Mutating an antibody Fv against the hydrogenase maturation factor HypA

The target was HypA from Thermodesulfobacteriota, a protein that helps deliver nickel to hydrogenases.

Target sequence: MHELPVTEKILETALAHAEQHGLSRIHSITLKIGELTDLEDRWLNHYFDYLSKDTIAAGAHLVVIRVPIVLKCNVCQTRCETTKEKMADEKCPHCGAEQRFSILSGREYFIEEMAAK

The site lay mainly on two helices, one bearing Leu4, Glu8, Lys9 and Glu12, the other Trp43, His46, Tyr47, Tyr50 and Leu51. Met1, Lys53 and Asp54 sat in adjoining loops. All structures were predicted, and every verdict on binding came from scoring their interfaces rather than from measurement. Antibody residues are numbered sequentially along each chain.

Starting Fv, the first working design: VH: EVQLQESGPSLVKPSQTLSLTCSVTGDPITSNSWSWIRKFPGNKLEYMGYILSRGRRYYHPSLKSRISITRDTSKNQHYLQLSSVTTEDTATYYCANFFLDYWGEGTLVTVSA VL: DIVLTQSPATLSVTPGDSVSLSCRASQSVEEFLHWYQQKSHESPRLLIKYATTRESGIPSRFSGSGSGTDFTLSINSVETEDFGMYFCQQDFDRPRTFGGGTKLEIK

Folding the sequences together gives this model.
Amino acid sequence: MHELPVTEKILETALAHAEQHGLSRIHSITLKIGELTDLEDRWLNHYFDYLSKDTIAAGAHLVVIRVPIVLKCNVCQTRCETTKEKMADEKCPHCGAEQRFSILSGREYFIEEMAAK
Amino acid sequence: EVQLQESGPSLVKPSQTLSLTCSVTGDPITSNSWSWIRKFPGNKLEYMGYILSRGRRYYHPSLKSRISITRDTSKNQHYLQLSSVTTEDTATYYCANFFLDYWGEGTLVTVSA
Amino acid sequence: DIVLTQSPATLSVTPGDSVSLSCRASQSVEEFLHWYQQKSHESPRLLIKYATTRESGIPSRFSGSGSGTDFTLSINSVETEDFGMYFCQQDFDRPRTFGGGTKLEIK
Repeated sequence: MHELPVTEKILETALAHAEQHGLSRIHSITLKIGELTDLEDRWLNHYFDYLSKDTIAAGAHLVVIRVPIVLKCNVCQTRCETTKEKMADEKCPHCGAEQRFSILSGREYFIEEMAAK
Repeated sequence: EVQLQESGPSLVKPSQTLSLTCSVTGDPITSNSWSWIRKFPGNKLEYMGYILSRGRRYYHPSLKSRISITRDTSKNQHYLQLSSVTTEDTATYYCANFFLDYWGEGTLVTVSA
Repeated sequence: DIVLTQSPATLSVTPGDSVSLSCRASQSVEEFLHWYQQKSHESPRLLIKYATTRESGIPSRFSGSGSGTDFTLSINSVETEDFGMYFCQQDFDRPRTFGGGTKLEIK
């Protein structure tokens, strides 16, 4: 399950930041999660809560913001938003080109902000 | 294919430290998180603890004062140390991944005077 | 600690019988309940994960049901290779705990 390494990275990043800044409690962590990552909220939430219990992040709320898949047509440079389900069959809305896309967003995940004291 | 193999002594005297090695083949040890479990006589299973891929550890509260889980990435091994053993620590010891879907073969350790 | 209580302790059946094994948690573990088989001289083998999801390579005669506190492992038409110990295990909360097991034996 690939959510575990991701939740571990999120937790360790948040704890390292808290240590560096002398923080004593983490209340929430806002995450941007790309739709191409195949990361599921229920697994992220569960394993984050599971791993964080003995840390200053115990009980912290994860706020998950989904980042849509954005493609760029390599023929005409038009950008279009798509879904995982439609991506294989996507046609450029401007020129009709098929299978000629670059992925601009949707692969990434990161901490956007953290509420801590 | 990931494979796990426990190794170490089969007999340990009371008050000594039990030291076991889990050798991992098929993937780097840093690509996963790893567990230790033991099975007592009478078929009772106890989860002992884990080490995560980034090195954070967890130990069962009843063992916290006596247990250490460590790893050596250059040897692709992780280790269990259990100090101050008694006959009640007699069990078959298993290493596994974090999710407990891959287990080693297990090694019987008897604690006896 | 979350206590998992398995019943019956022993279940004696003839190959071809269909059986149900029970696991009850002392508090809700939601769907975070897993089933293992352990035959003599072998390591535990994951059968069902997250209460209902069959692990890859596990025969379709094995199925899991339940959520919260009451869980069932069903074996439809027991085969001779199915005899052995069955354990439930939760990872809803730390420490992870196992049930006491059900022994499935030939009648």

The first design had isoleucine in place of heavy-chain Tyr50, which lay against target Tyr50 and Leu51, and histidine in place of light-chain Arg94, which contacted target Tyr50 and formed a salt bridge with Asp54. Predicted affinity fell. The histidine kept target Tyr50 and reached Lys53, but the salt bridge was gone and the isoleucine made no lasting contact. Either loss could have mattered.

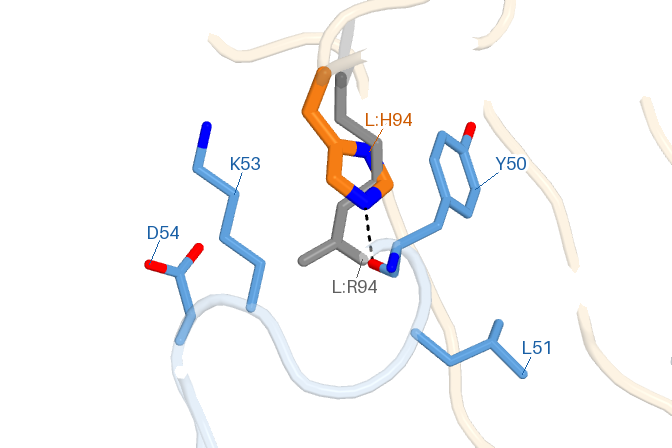
Light-chain Arg94 (gray, old) and histidine (orange, new), with target Tyr50, Leu51, Lys53 and Asp54 (blue). These views use one predicted model apiece and draw its polar contacts as dashes; the discussion ignores those that don't recur across predictions.

Light-chain CDR3 then received serine in place of Asp91, tyrosine in place of Phe92, and prolines in place of Arg94 and Arg96. Asp91 had made a backbone hydrogen bond with target His46, which Phe92 only grazed, and both arginines had hydrogen-bonded to target Tyr50. The set was predicted to improve binding and became the working design. Both prolines rested on target Tyr50, Pro94 also met Lys53, and heavy-chain Arg54 gained a salt bridge with Glu12. Nonpolar packing and a stiffer loop may have outweighed the lost polar bonds.

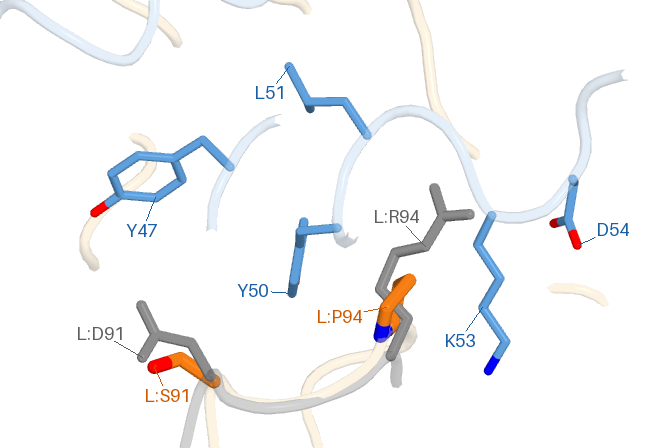
Proline in place of light-chain Arg94 and serine in place of Asp91, near target Tyr47, Tyr50, Leu51, Lys53 and Asp54.

Next came leucine in place of heavy-chain Pro28, arginine in place of light-chain Glu30 and alanine in place of light-chain Pro96. Only Pro96 had steadily touched the target, at Tyr50. Predicted affinity rose, and all three were carried forward. Ala96 merely brushed that tyrosine and the others remained out of contact, so the contacts did not explain the gain.

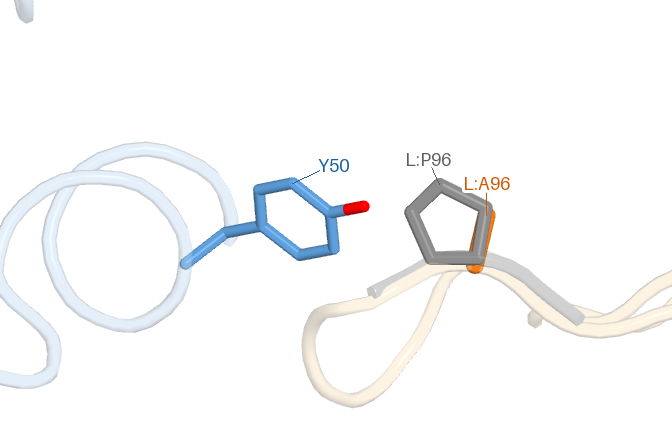
Alanine in place of light-chain Pro96, beside target Tyr50.

Another design put methionine in place of heavy-chain Tyr50 and isoleucine in place of heavy-chain Leu52, both neighbors of target Leu51. It also had leucine in place of heavy-chain Phe99, which covered target Met1, Leu4 and Tyr47, and tyrosine in place of light-chain Phe32, which lay on Trp43 and His46. By the model, it was much less likely to bind. The antibody shifted: Leu99 left its patch for Trp43, while Tyr32 lost Trp43 and hydrogen-bonded to Asp49. The original aromatic rings may have helped hold the orientation.

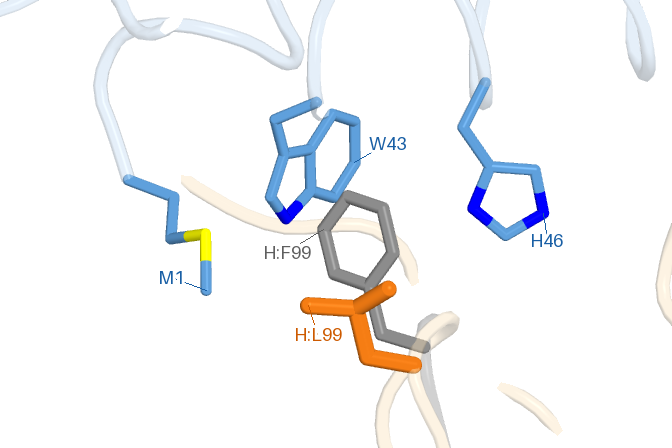
Leucine in place of heavy-chain Phe99, with target Met1, Trp43 and His46 and the old binder laid onto the new pose.

The heavy chain next took proline in place of Arg54, isoleucine in place of Gly55 and tyrosine in place of Phe98, again with tyrosine in place of light-chain Phe32. Arg54 had engaged target Glu8, Lys9 and Glu12, Gly55 had skimmed Glu8, and Phe98 had rested on Leu4 and Tyr50. The combination was computed to be strongly unfavorable, and no reliable complex emerged. Proline lacks a backbone NH and could have broken the hydrogen bond to Glu8, though any of the four mutations might have contributed.

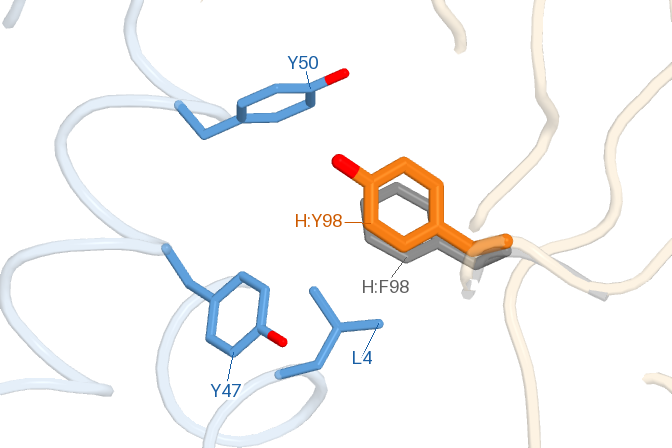
Tyrosine in place of heavy-chain Phe98, laid onto the earlier pose near target Leu4, Tyr47 and Tyr50.

Tyrosine in place of heavy-chain Arg54 was paired with phenylalanine in place of light-chain Ser91, whose backbone by then hydrogen-bonded to target His46. These were predicted to impair binding. Phe91 kept its bond and reached target Tyr50, but Tyr54 lacked the backbone bond to Glu8, the Lys9 contact and the Glu12 salt bridge. The rings may have been too bulky for these positions.

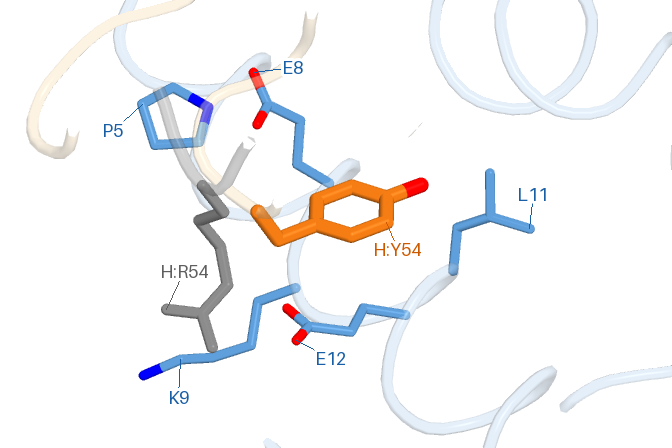
Tyrosine in place of heavy-chain Arg54, near target Pro5, Glu8, Lys9, Leu11 and Glu12.

The same two positions then received leucine in place of heavy-chain Arg54 and glycine in place of light-chain Ser91. This pair was predicted to be advantageous and joined the working design. Both backbone bonds survived, Leu54 lay across target Glu8, Lys9 and Glu12, and heavy-chain Arg56 took over the salt bridge with Glu12. Heavy-chain Phe98 also gained target Tyr47. Leucine probably suited the nonpolar stems of the charged side chains, while position 91 apparently needed only its backbone.

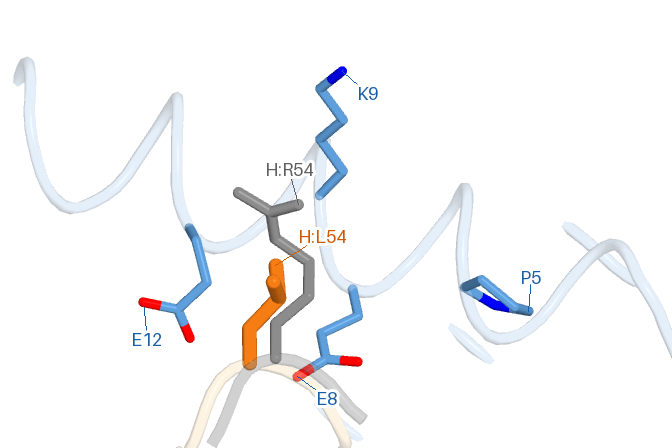
Leucine in place of heavy-chain Arg54, near target Pro5, Glu8, Lys9 and Glu12.

The following design combined valine in place of heavy-chain Phe99, over target Met1, Leu4 and Tyr47, with serine in place of light-chain Pro94, against target Tyr50 and Lys53. Predicted affinity dropped. Ser94 stayed on target Tyr50 and made a backbone hydrogen bond with Lys53, but Val99 kept only a faint touch on Tyr47. Valine was probably too short to cover the hydrophobic patch.

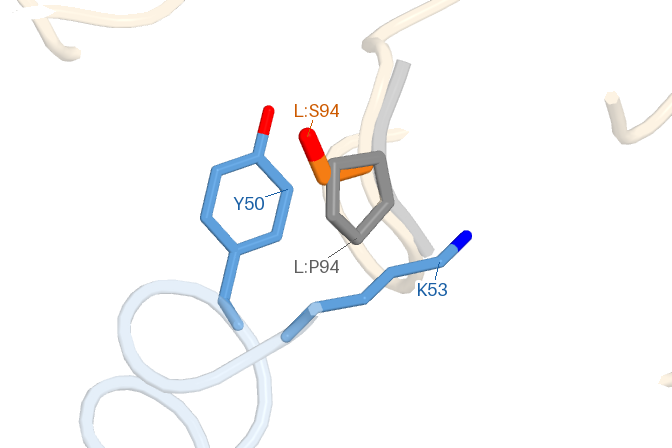
Serine in place of light-chain Pro94, beside target Tyr50 and Lys53.

Lysine in place of heavy-chain Leu52, which touched target Glu8 and Leu51, came with asparagine in place of heavy-chain Leu54, also on Glu8. Valine stood in place of light-chain Tyr50, which had contacted target Met1 and Trp43 and hydrogen-bonded to Tyr47. The set was predicted to be very damaging, and the model could not place the antibody with confidence. Replacing both leucines with polar residues plausibly weakened the packing on the first helix, although the valine could have shared the blame.

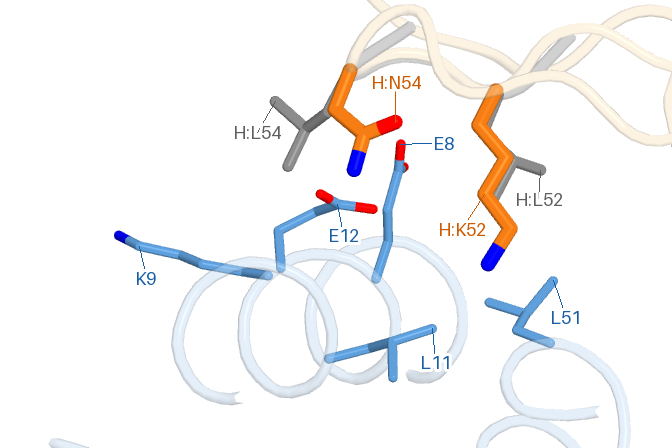
Lysine in place of heavy-chain Leu52 and asparagine in place of Leu54, laid onto the earlier pose near target Glu8, Lys9, Leu11, Glu12 and Leu51.

The light chain then took aspartate in place of Gly91, backbone-bonded to target His46, and glutamate in place of Pro94, on target Tyr50 and Lys53. Predicted affinity fell sharply. Both acids touched target Tyr50, but the His46 bond disappeared and Glu94 sat close to target Asp54, suggesting charge repulsion. Aspartate had made the His46 bond in the starting Fv, so its effect probably depended on its neighbors.

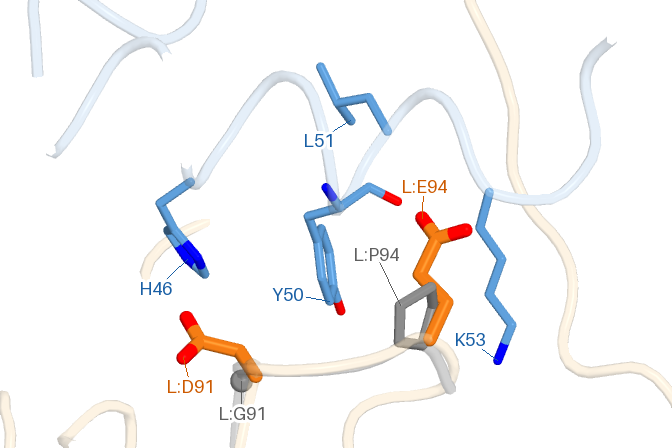
Glutamate in place of light-chain Pro94 and aspartate in place of Gly91, near target His46, Tyr50, Leu51 and Lys53.

One design had lysine in place of heavy-chain Ser53 and asparagine in place of heavy-chain Leu54, both hydrogen-bonded to target Glu8. Its light chain had serine in place of Tyr92, which grazed target His46 and Tyr50, and tyrosine in place of Asp93, the salt-bridge partner of Lys53. The model judged it far less likely to bind. The backbone bonds to Glu8 remained, but the Ser53 side-chain bond, the Leu54 packing and the salt bridges to Lys53 and Glu12 were lost. These losses probably added up.

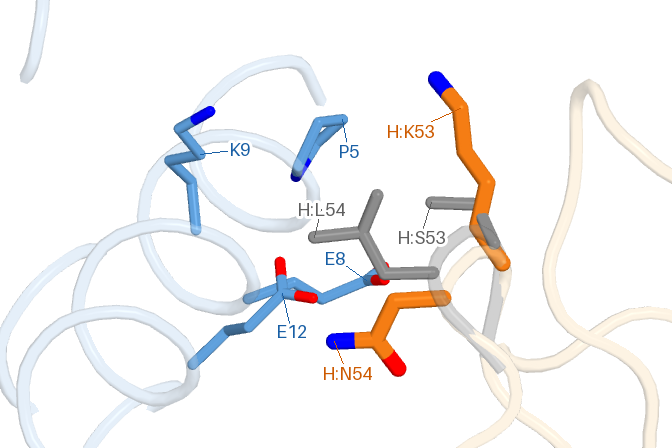
Asparagine in place of heavy-chain Leu54 and lysine in place of Ser53, near target Pro5, Glu8, Lys9 and Glu12.

Isoleucine in place of heavy-chain Phe98, which now spanned target Leu4, Tyr47, Tyr50 and Leu51, was tried with tryptophan in place of light-chain Pro94, on target Tyr50 and Lys53. Together they were predicted to impair binding severely, with no dependable pose. Isoleucine may have underfilled the space between the helices, or tryptophan may have crowded its neighbors.

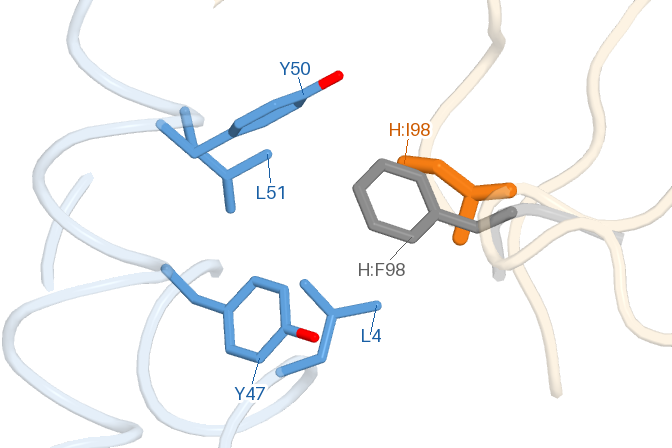
Isoleucine in place of heavy-chain Phe98, laid onto the earlier pose near target Leu4, Tyr47, Tyr50 and Leu51.

The heavy chain next carried asparagine in place of Arg56, paired with target Glu12, and methionine in place of Phe99, on target Met1, Leu4 and Tyr47. This was computed to be unfavorable. Asn56 hardly reached Glu12, and Met99 held only Tyr47. A neutral amide could not form the salt bridge, and a flexible chain seemed a poor substitute for the broad ring.

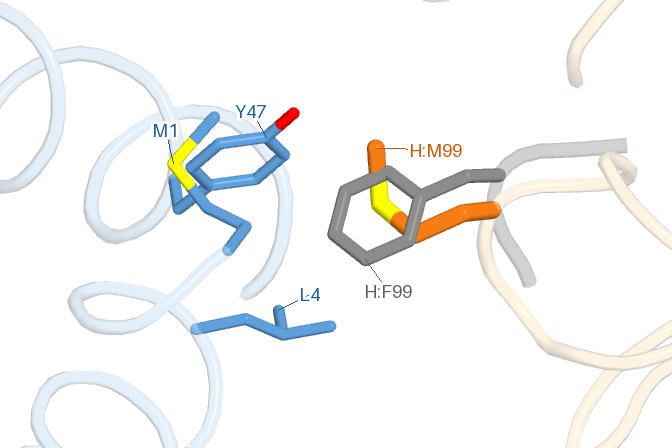
Methionine in place of heavy-chain Phe99, near target Met1, Leu4 and Tyr47.

In the light chain, valine went in place of Phe32, on target Trp43 and His46, and lysine in place of Tyr50, on target Met1, Trp43 and Tyr47. The pair was predicted to be tolerated, with about the same affinity, and the working design stayed as it was. Val32 kept both contacts, whereas Lys50 kept only Trp43. Light-chain Glu31 gained packing on Trp43 and a salt bridge with target Arg42, which may have compensated.

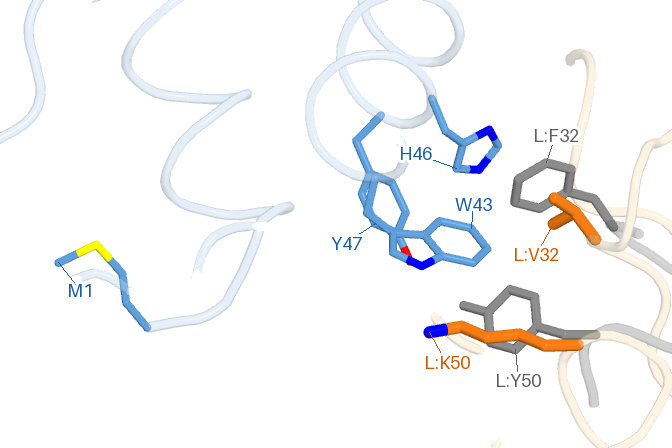
Valine in place of light-chain Phe32 and lysine in place of Tyr50, near target Met1, Trp43, His46 and Tyr47.

A further design had glutamate in place of heavy-chain Ser33, which brushed target Leu4 and Glu8, and tryptophan in place of heavy-chain Phe99. It added valine in place of light-chain Tyr50, which shared target Met1 and Tyr47 with Phe99, and tyrosine in place of light-chain Pro94, beside target Lys53. Predicted affinity fell steeply, and no trustworthy arrangement was found. Repulsion from Glu8 or crowding by the larger rings could have been responsible.

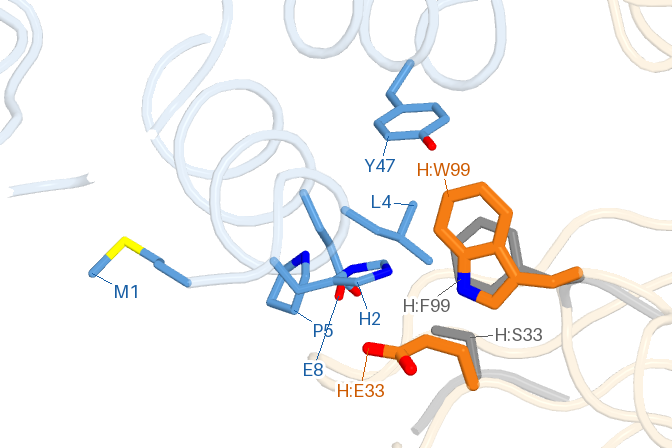
Tryptophan in place of heavy-chain Phe99 and glutamate in place of Ser33, laid onto the earlier pose near target Met1, His2, Leu4, Pro5, Glu8 and Tyr47.

The best design overall was the one that introduced heavy-chain Leu54 and light-chain Gly91, retaining heavy-chain Leu28 and light-chain Arg30, Tyr92, Pro94 and Ala96 from earlier steps. Its interface was modelled with confidence, and its predicted affinity was far above that of the starting Fv.

Final sequence: VH: EVQLQESGPSLVKPSQTLSLTCSVTGDLITSNSWSWIRKFPGNKLEYMGYILSLGRRYYHPSLKSRISITRDTSKNQHYLQLSSVTTEDTATYYCANFFLDYWGEGTLVTVSA VL: DIVLTQSPATLSVTPGDSVSLSCRASQSVREFLHWYQQKSHESPRLLIKYATTRESGIPSRFSGSGSGTDFTLSINSVETEDFGMYFCQQGYDPPATFGGGTKLEIK

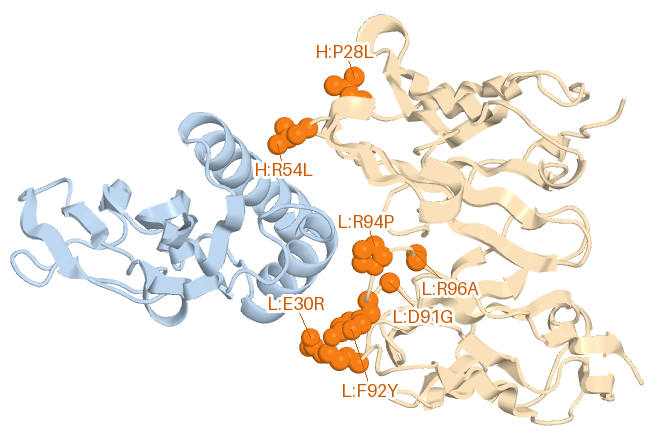
The final complex, with the target pale blue, the binder pale orange and side chains that differ from the start as orange spheres.

Because mutations always came in groups, no preference was established in isolation. The predictions favored phenylalanines at heavy-chain 98 and 99 to cover target Met1, Leu4, Tyr47, Tyr50 and Leu51, with heavy-chain Tyr50 and Leu52 beside Leu51. Along the first helix, they favored heavy-chain Ser53 bonding to Glu8, Leu54 for packing and Arg56 opposite Glu12. In the light chain, they favored glycine at 91 with its backbone bonded to His46, a compact proline at 94, and Asp93 opposite Lys53, while positions 32 and 50 allowed some latitude. They disfavored designs that replaced either heavy-chain phenylalanine, put asparagine, proline or tyrosine at heavy-chain 54, added bulky rings at light-chain 91 or 94, or brought acids near target Glu8 or Asp54.